# Fitting an antibody to a greasy, acidic strand

How can an antibody hold a surface where hydrophobic side chains lie next to carboxylates? The first favor burial, while the second are costly to bury without polar partners. This is the problem posed by the Orn/Lys/Arg decarboxylase major region of Methylocaldum marinum, whose sequence here may represent a single domain.

Target: MEDRKRTTEARILSHFPEVRTKVLASPEFAAWLSSLTALDVDGETLYLRGGDMLRDKDQVIFEWARQHGLLTDAAISRAMKAEDE

Starting antibody Fv: VH: QVQLQESGPGLVKPSETLSLTCTVSGGSISNDKYYWGWIRQPPGKGLEWIGSIHYSGSTYYNPSLKSRVTISVDTSKNQFSLKMNSMTAADTAVYYCARFMTYRYVGDEEYIPVGPVYWGQGTLVTVSS VL: QSALTQPPSVSGAPGQRVAISCTGSSASIGPNSFVHWYQQLPRTAPKLLIYGNSRRRSGVPDRFSGSQSGTSASLVITGLQPEDEADYFCQSFDSSLNALVFGTGTKVTVL

The two are predicted to dock like this:
């Protein structure tokens, strides 16, 4: 049986493994991630964002990468078209 | 893949102590992120949380039951246990052991139990004179 | 202990939509309080269906959805299937009781 649908952010990030690697290596990202309130379910950690919104690790990596200029709107648009096909 | 299995007597006399054990397989009880605990369900009725324990010994109890409940862990056997004193007919229920999802506050390494995720199959405990 | 209030039963024909309410207080359901939902098939242990108000556990069909507003939460089943016939319980933390609390339970009947 195939995996459950990945989030849009996980699908976009799969086109940019170098971005994921760079974010995960960042001490600033690690410190920020440690400051978030989290819920641990089924061996997965979910992070509280925007009040009551729970996001997975790929979603917070995507958020960080976008906010810190590691993913451009153009690159995101191209990746979204590729995944939708 | 974690599996939980309750064991213990199905019949307890009034005023005596219930003792149940939960054996965990397919995963280790010694995990910082999880609490382990007990929930009961009287026949045909709703669910009641009894309490939850971290393998380090940190424990949360339902205040309505705390005076007569002890939950403990044996990491060498990958087990945790429930003792409930002074049993009455009102304590007749299916008893479940469970692994709990947890909440971590900002900047805090401590975890707090939030609700059961993996459940044992349950064991009926009848309190009968 | 003190429970979250749910209707005792709801019913629907296959393919229809049913909604289950879960009513608490400011101590048990609110902006900083997560509501979780469990499905209990006959003579089985409950299993987690929805957590964190609206997040589906892996393997739960998209026809199940959860929401929270004010001091209430709701579980909605669309496209009702015969296998959805079960008891459903909501669950949260009640700060006035300092305890994890479950709802009174709702039996869903598929007509």
């Amino acid at each position: 049986m195939e995996d459950r649908k990945r989030t849009t952010e996980a699908r976009i990030l799969s086109h940019f493994p170098e971005v994921r690697t760079k974010v995960l290596a960042s001490p600033e990202f690690a410190a920020w991630l440690s400051s978030l309130t989290a819920l641990d379910v089924d061996g997965e950690t979910l992070y509280l964002r925007g009040g009551d919104m729970l996001r997975d690790k790929d979603q917070v990596i995507f958020e960080w990468a976008r906010q810190h200029g590691l993913l451009t709107d153009a690159a995101i648009s191209r990746a979204m078209k590729a995944e939708d096909e | 893949q974690v599996q939980l299995q309750e064991s213990g007597p199905g019949l307890v006399k009034p005023s005596e102590t219930l003792s149940l054990t939960c054996t965990v397989s397919g995963g280790s009880i010694s995990n910082d992120k999880y609490y382990w605990g007990w929930i009961r369900q009287p026949p045909g009725k709703g669910l009641e949380w009894i309490g939850s324990i971290h393998y380090s010994g940190s424990t949360y109890y339902n205040p309505s039951l705390k005076s007569r409940v002890t939950i403990s862990v044996d990491t060498s056997k990958n087990q945790f246990s429930l003792k409930m004193n002074s049993m009455t007919a009102a304590d007749t229920a299916v008893y479940y052991c469970a692994r709990f999802m947890t909440y971590r506050y900002v900047g805090d390494e401590e975890y707090i139990p939030v609700g059961p995720v993996y459940w044992g199959q349950g064991t009926l405990v009848t309190v009968s004179s | 202990q003190s429970a979250l209030t749910q209707p005792p039963s709801v019913s629907g024909a296959p393919g229809q939509r049913v909604a289950i309410s879960c009513t608490g207080s400011s101590a048990s359901i609110g902006p900083n309080s997560f509501v979780h939902w469990y499905q209990q098939l006959p003579r089985t242990a409950p299993k987690l269906l929805i957590y964190g108000n609206s997040r589906r556990r892996s393997g739960v069909p998209d026809r199940f959805s959860g929401s929270q507003s004010g001091t209430s939460a709701s579980l909605v089943i669309t496209g009702l299937q015969p296998e959805d016939e079960a008891d459903y319980f909501c669950q949260s933390f009640d700060s006035s009781l300092n305890a994890l609390v479950f709802g009174t339970g709702t039996k869903v009947t598929v007509l």

Residues are numbered sequentially along each chain, not by an antibody scheme. All structures and effects described here come from computation, not experiment.

At the start, heavy-chain CDR-H3 runs along the target strand containing Ala38, Leu39, Asp40 and Val41, while the light chain covers target Leu46 and Leu54. Each candidate is built from the best design so far and compared with it.

## The hydrophobic patch

Heavy M101Q/Y105P with light Y51V is predicted to weaken binding. In the starting design, heavy Met101 rests on target Val41, heavy Tyr105 grazes target Thr37, and light framework Tyr51 covers target Leu39, Val41 and Leu46. The candidate has no reliable pose, so its contacts are unknown, but polar glutamine and small valine may cover this patch poorly.

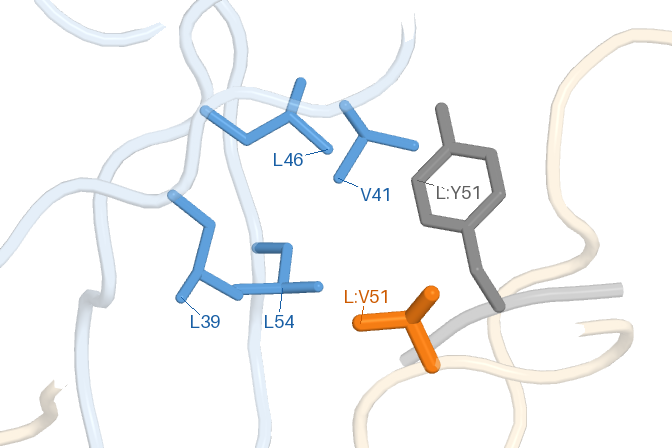
Light Y51V near target Leu39, Val41, Leu46 and Leu54, with the old side chain gray, the new one orange and target residues blue. Only one of the repeated predictions is pictured each time, with dashes for its possible hydrogen bonds; only those that persist from model to model count as bonds in the text.

Introducing light Y51R alone lowers predicted affinity for the target. Again the complex cannot be placed with confidence. Arginine would put a charge where the ring meets three hydrophobic side chains, a likely reason for the loss.

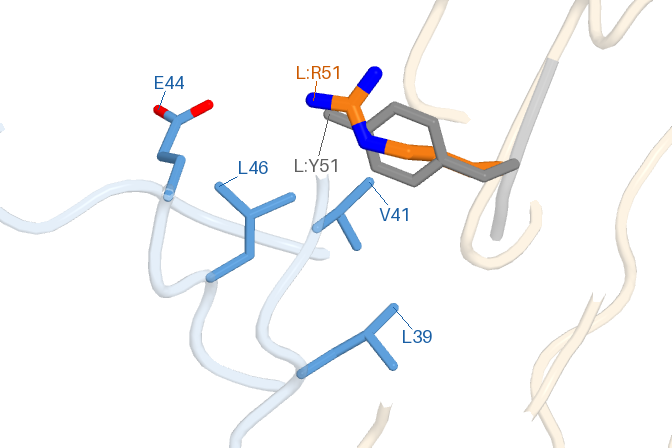
Light Y51R beside target Leu39, Val41, Glu44 and Leu46.

The modelled grip of the heavy K33Y/M101V plus light R55M variant loosens. Heavy Lys33 in CDR-H1 and light Arg55 in CDR-L2 originally form salt bridges with target Asp40 and Asp56, respectively. Neither new side chain can do so, and valine has less reach toward target Val41 than methionine. With no dependable pose, the cause stays open.

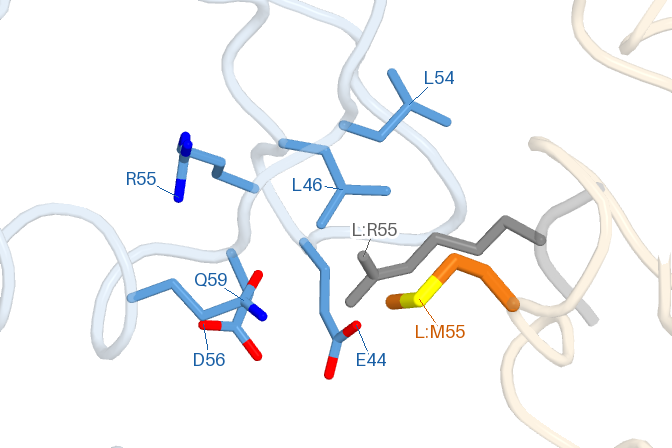
Light R55M among target Glu44, Leu46, Leu54, Arg55, Asp56 and Gln59.

## The strand edge

Heavy T102H/R104I with light R57N greatly weakens predicted binding. Heavy Thr102 and Arg104 pair backbone to backbone with target Asp40 and Ala38, and light Arg57 forms a salt bridge with target Asp42. Asparagine gives up that charge. The other replacements might disturb the strand pairing, though the pose is too uncertain to tell.

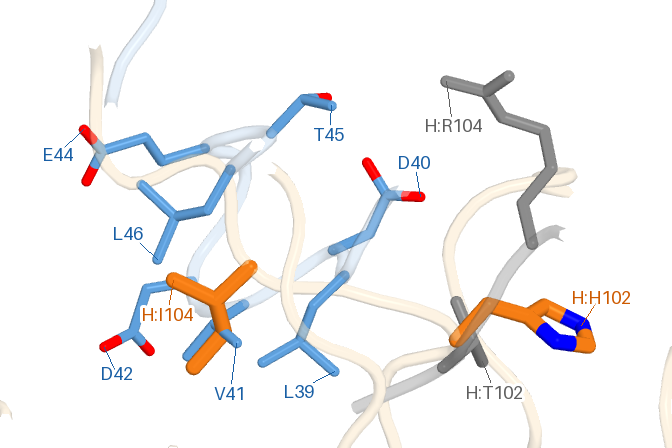
Heavy R104I/T102H laid onto the earlier design's pose, near target Leu39, Asp40, Val41 and Thr45.

Introducing heavy T102N/R104K with light F34W sharply lowers computed affinity. The same two backbone-pairing positions change, along with the CDR-L1 ring that leans on target Leu54. No trustworthy pose emerges, but keeping a positive charge at heavy 104 is evidently not enough to rescue this combination.

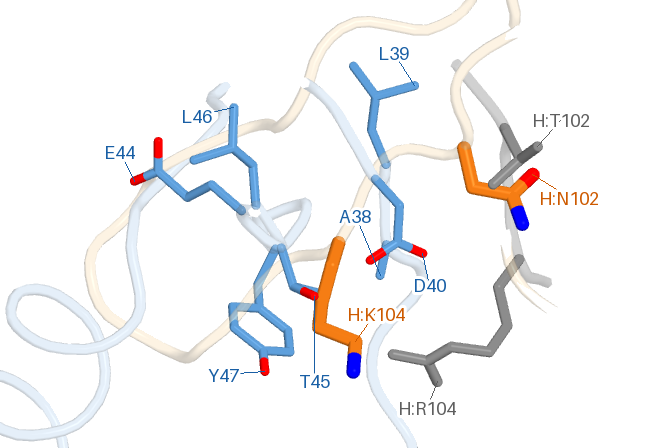
Heavy R104K/T102N laid onto the earlier design's pose, near target Ala38, Leu39, Asp40 and Thr45.

With heavy R104I/Y105Q and light Y51R, the predicted grip loosens. This candidate also lacks a credible pose. Light Y51R is unfavorable alone and may account for the loss, leaving the two heavy replacements hard to judge. The starting design remains the best design so far.

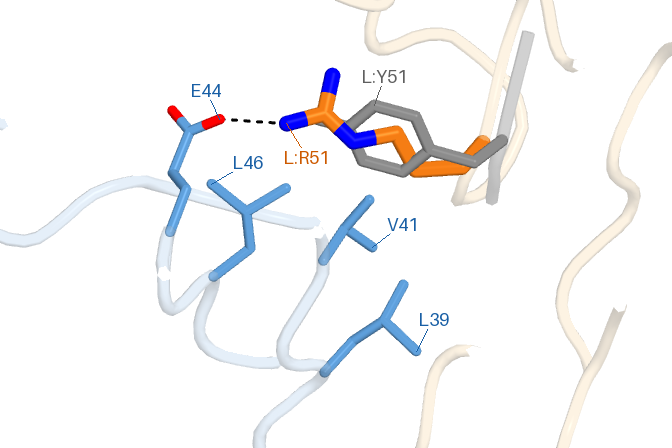
Light Y51R facing target Leu39, Val41, Glu44 and Leu46.

## Around target Asp40

Heavy Y103M/Y111R with light P31D improves predicted binding. Heavy Tyr111 only brushes target Asp40, whereas arginine forms a salt bridge with it. Heavy Met103 keeps the tyrosine's contact with target Thr37 but gives up Ala38 and Leu39, and light 31 makes no lasting contact before or after. The new charge pair is a plausible source of the gain, although it is not tested alone. All three replacements are carried forward.

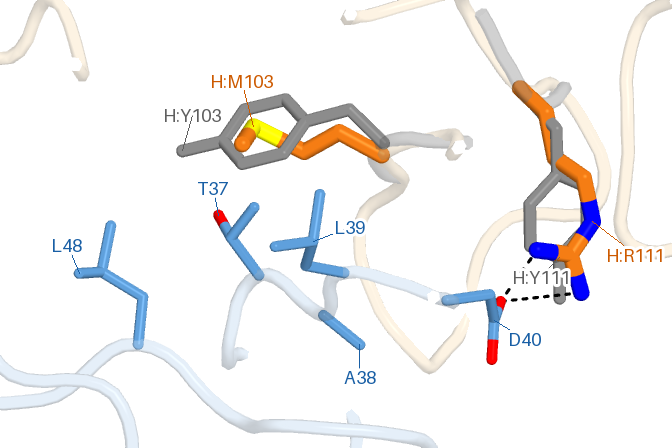
Heavy Y103M/Y111R beside target Thr37, Ala38, Leu39 and Asp40.

Introducing heavy Y34E/R111K/V114L leaves predicted affinity about the same. Glutamate loses heavy Tyr34's contact with target Asp40 and its hydrogen bond to the target Gly43 backbone. Lysine drops the salt bridge, and leucine only skims target Leu39, where valine sat snugly. Heavy Arg104 now pairs with target Asp40, which may offset these losses. The candidate is not kept.

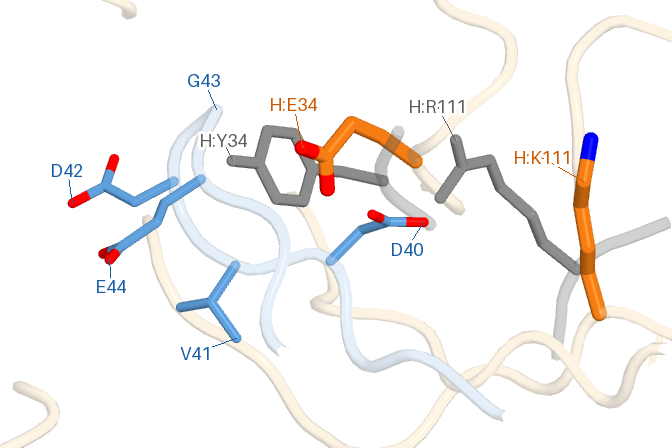
Heavy Y34E/R111K near target Asp40, Val41, Asp42, Gly43 and Glu44.

The modelled grip of the heavy R104F variant tightens. The backbone hydrogen bond to target Ala38 survives, and the ring adds contact with target Ala38, Leu39 and Asp40. This lone replacement earns the credit, probably by burying more of the strand without disturbing the pairing. It joins the best design so far.

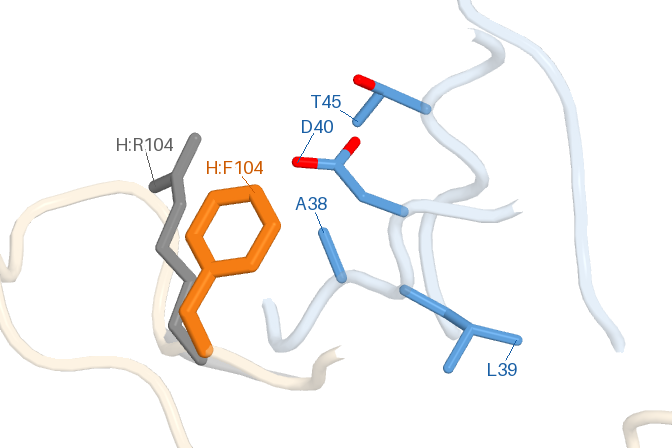
Heavy R104F against target Ala38, Leu39, Asp40 and Thr45.

Heavy T102W with light F34Y/S58G is predicted to weaken binding greatly. Heavy Trp102 keeps its backbone bond and lies against target Asp40, but heavy Arg111 and Phe104 both lose their hold on that aspartate, which suggests crowding. Light Tyr34 retains target Leu48 and trades contact with Asp52 and Leu54 for a hydrogen bond to the Gly51 backbone. Light Gly58 loses only a faint touch on target Arg4. Either chain could be responsible.

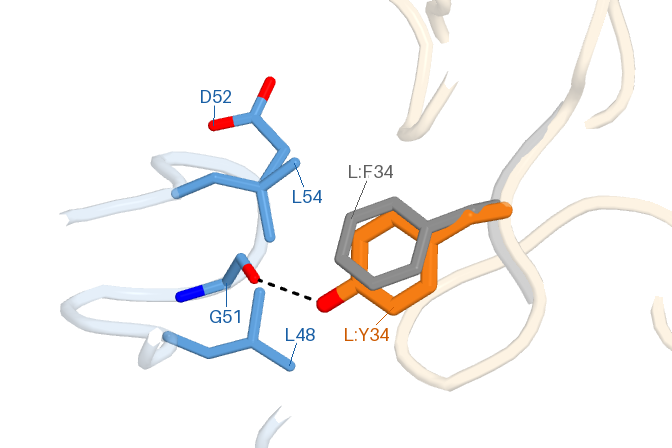
Light F34Y among target Leu48, Gly51, Asp52 and Leu54.

Introducing heavy F104Y/R111Q with light R56G lowers computed affinity. Heavy Tyr104 gains a hydrogen bond to target Asp40 but leaves Leu39. Neutral heavy Gln111 loses its salt bridge, though heavy Lys33 forms one instead. Light 56 has no stable contact either way, while light Arg55 loses a salt bridge to target Glu44. The gains apparently fail to cover the losses, and the candidate is set aside.

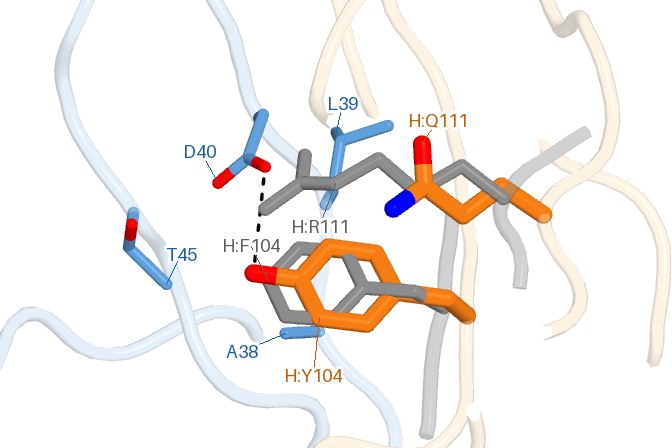
Heavy F104Y/R111Q near target Ala38, Leu39, Asp40 and Thr45.

## The aromatic flanks

With heavy Y34W/F104R and light R55W, the predicted grip tightens. Light Trp55 surrenders arginine's salt bridge, now modelled with target Glu44, but keeps the Leu46 contact and the hydrogen bond to the Leu54 backbone. It also spreads over target Arg6, Thr7, Leu54, Arg55, Asp56 and Gln59. Heavy Trp34 exchanges the bond to target Gly43 for contact with Asp40 and Val41. The restored heavy Arg104 gives up the ring's packing but hydrogen-bonds to the backbone of target Ser34 and Leu36.

The indole's broad footprint at light 55 is an attractive explanation, but the three effects cannot be separated. All are carried forward.

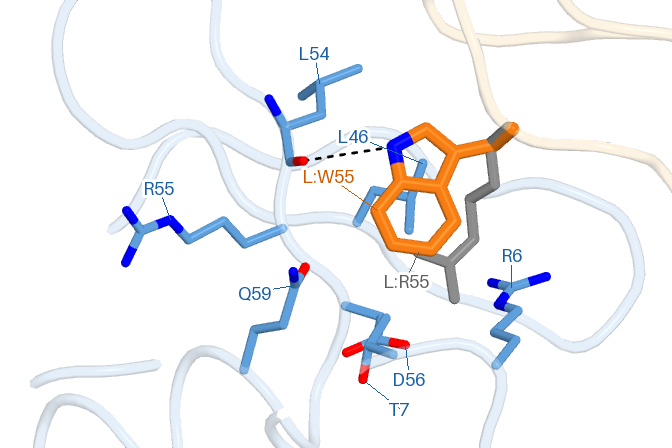
Light R55W, with the old binder laid onto the new pose, among target Arg6, Thr7, Leu46, Leu54, Arg55, Asp56 and Gln59.

Light Y51W greatly weakens predicted binding. In the best design so far, the tyrosine touches target Val41 and Leu46 and hydrogen-bonds to Glu44. Tryptophan keeps both hydrophobic contacts and adds Leu39, but lies against Glu44 without the bond. Covering a carboxylate while removing its partner may be costly, so more contact need not help.

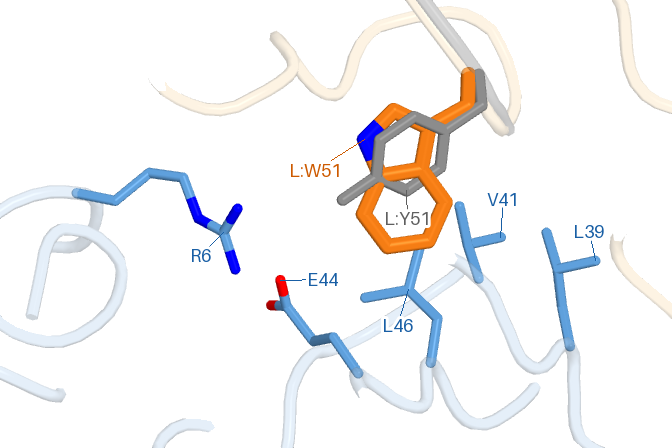
Light Y51W beside target Arg6, Leu39, Val41, Glu44 and Leu46.

Introducing heavy W34F/R111K with light W55S lowers modelled affinity. Heavy Phe34 preserves the contacts with target Asp40 and Val41, but heavy Lys111 again fails to hold Asp40. Light Ser55 retains only a slight touch on target Leu46, and heavy Arg104 loses its bonds to target Ser34 and Leu36. Losing the indole's footprint probably matters, though it is not isolated.

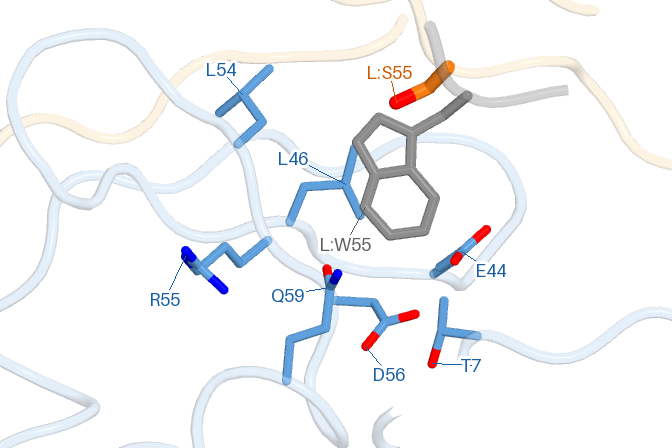
Light W55S near target Thr7, Leu46, Leu54, Arg55, Asp56 and Gln59.

The computed grip of the heavy Y118N variant neither tightens nor loosens appreciably. Tyrosine leans on and hydrogen-bonds to target Asp42, which asparagine scarcely reaches. Heavy Trp34 picks up contact with that aspartate and heavy Val117 with target Val41, perhaps compensating. Tyrosine stays.

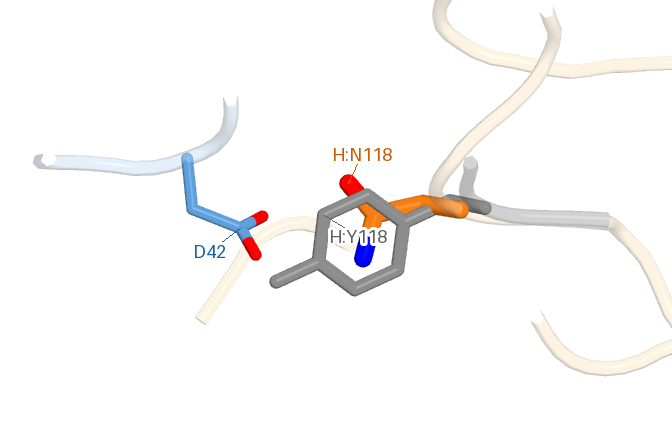
Heavy Y118N beside target Asp42.

## What the target asks of a binder

The best design overall carries heavy Y34W/Y103M/Y111R and light P31D/R55W, with heavy 104 back at arginine. It is predicted to bind far better than the starting antibody, and its modelled interface is moderately confident.

Final design: VH: QVQLQESGPGLVKPSETLSLTCTVSGGSISNDKWYWGWIRQPPGKGLEWIGSIHYSGSTYYNPSLKSRVTISVDTSKNQFSLKMNSMTAADTAVYYCARFMTMRYVGDEERIPVGPVYWGQGTLVTVSS VL: QSALTQPPSVSGAPGQRVAISCTGSSASIGDNSFVHWYQQLPRTAPKLLIYGNSWRRSGVPDRFSGSQSGTSASLVITGLQPEDEADYFCQSFDSSLNALVFGTGTKVTVL

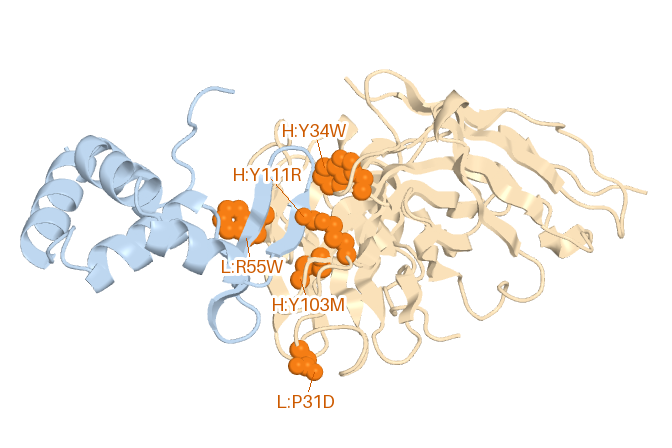
The whole final complex, with the target pale blue, the binder pale orange and side chains that differ from the start as orange spheres.

The predictions favor a CDR-H3 that pairs its backbone with target Ala38 and Asp40 through heavy 104 and 102. Threonine is the safest choice at heavy 102, since every candidate replacing it fares much worse, always alongside other changes. Heavy 104 can serve through phenylalanine's packing or arginine's hydrogen bonds.

Around the strand, the models favor hydrophobic cover for target Leu39 and Val41, supplied by heavy Met101, Met103 and Trp34, and positive partners for its aspartates. Heavy Arg111 pairs with target Asp40, as lysine and glutamine there do not, and heavy Arg99 pairs with target Asp42. Heavy Tyr118 appears dispensable.

On the light chain, the predictions favor a broad tryptophan at 55 over target Leu46 and Leu54, phenylalanine at 34, and tyrosine at 51, whose ring meets hydrophobic residues while its hydroxyl serves target Glu44. They argue against arginine or tryptophan at light 51 and, less firmly, against shrinking light 51 or 55 or crowding target Asp40.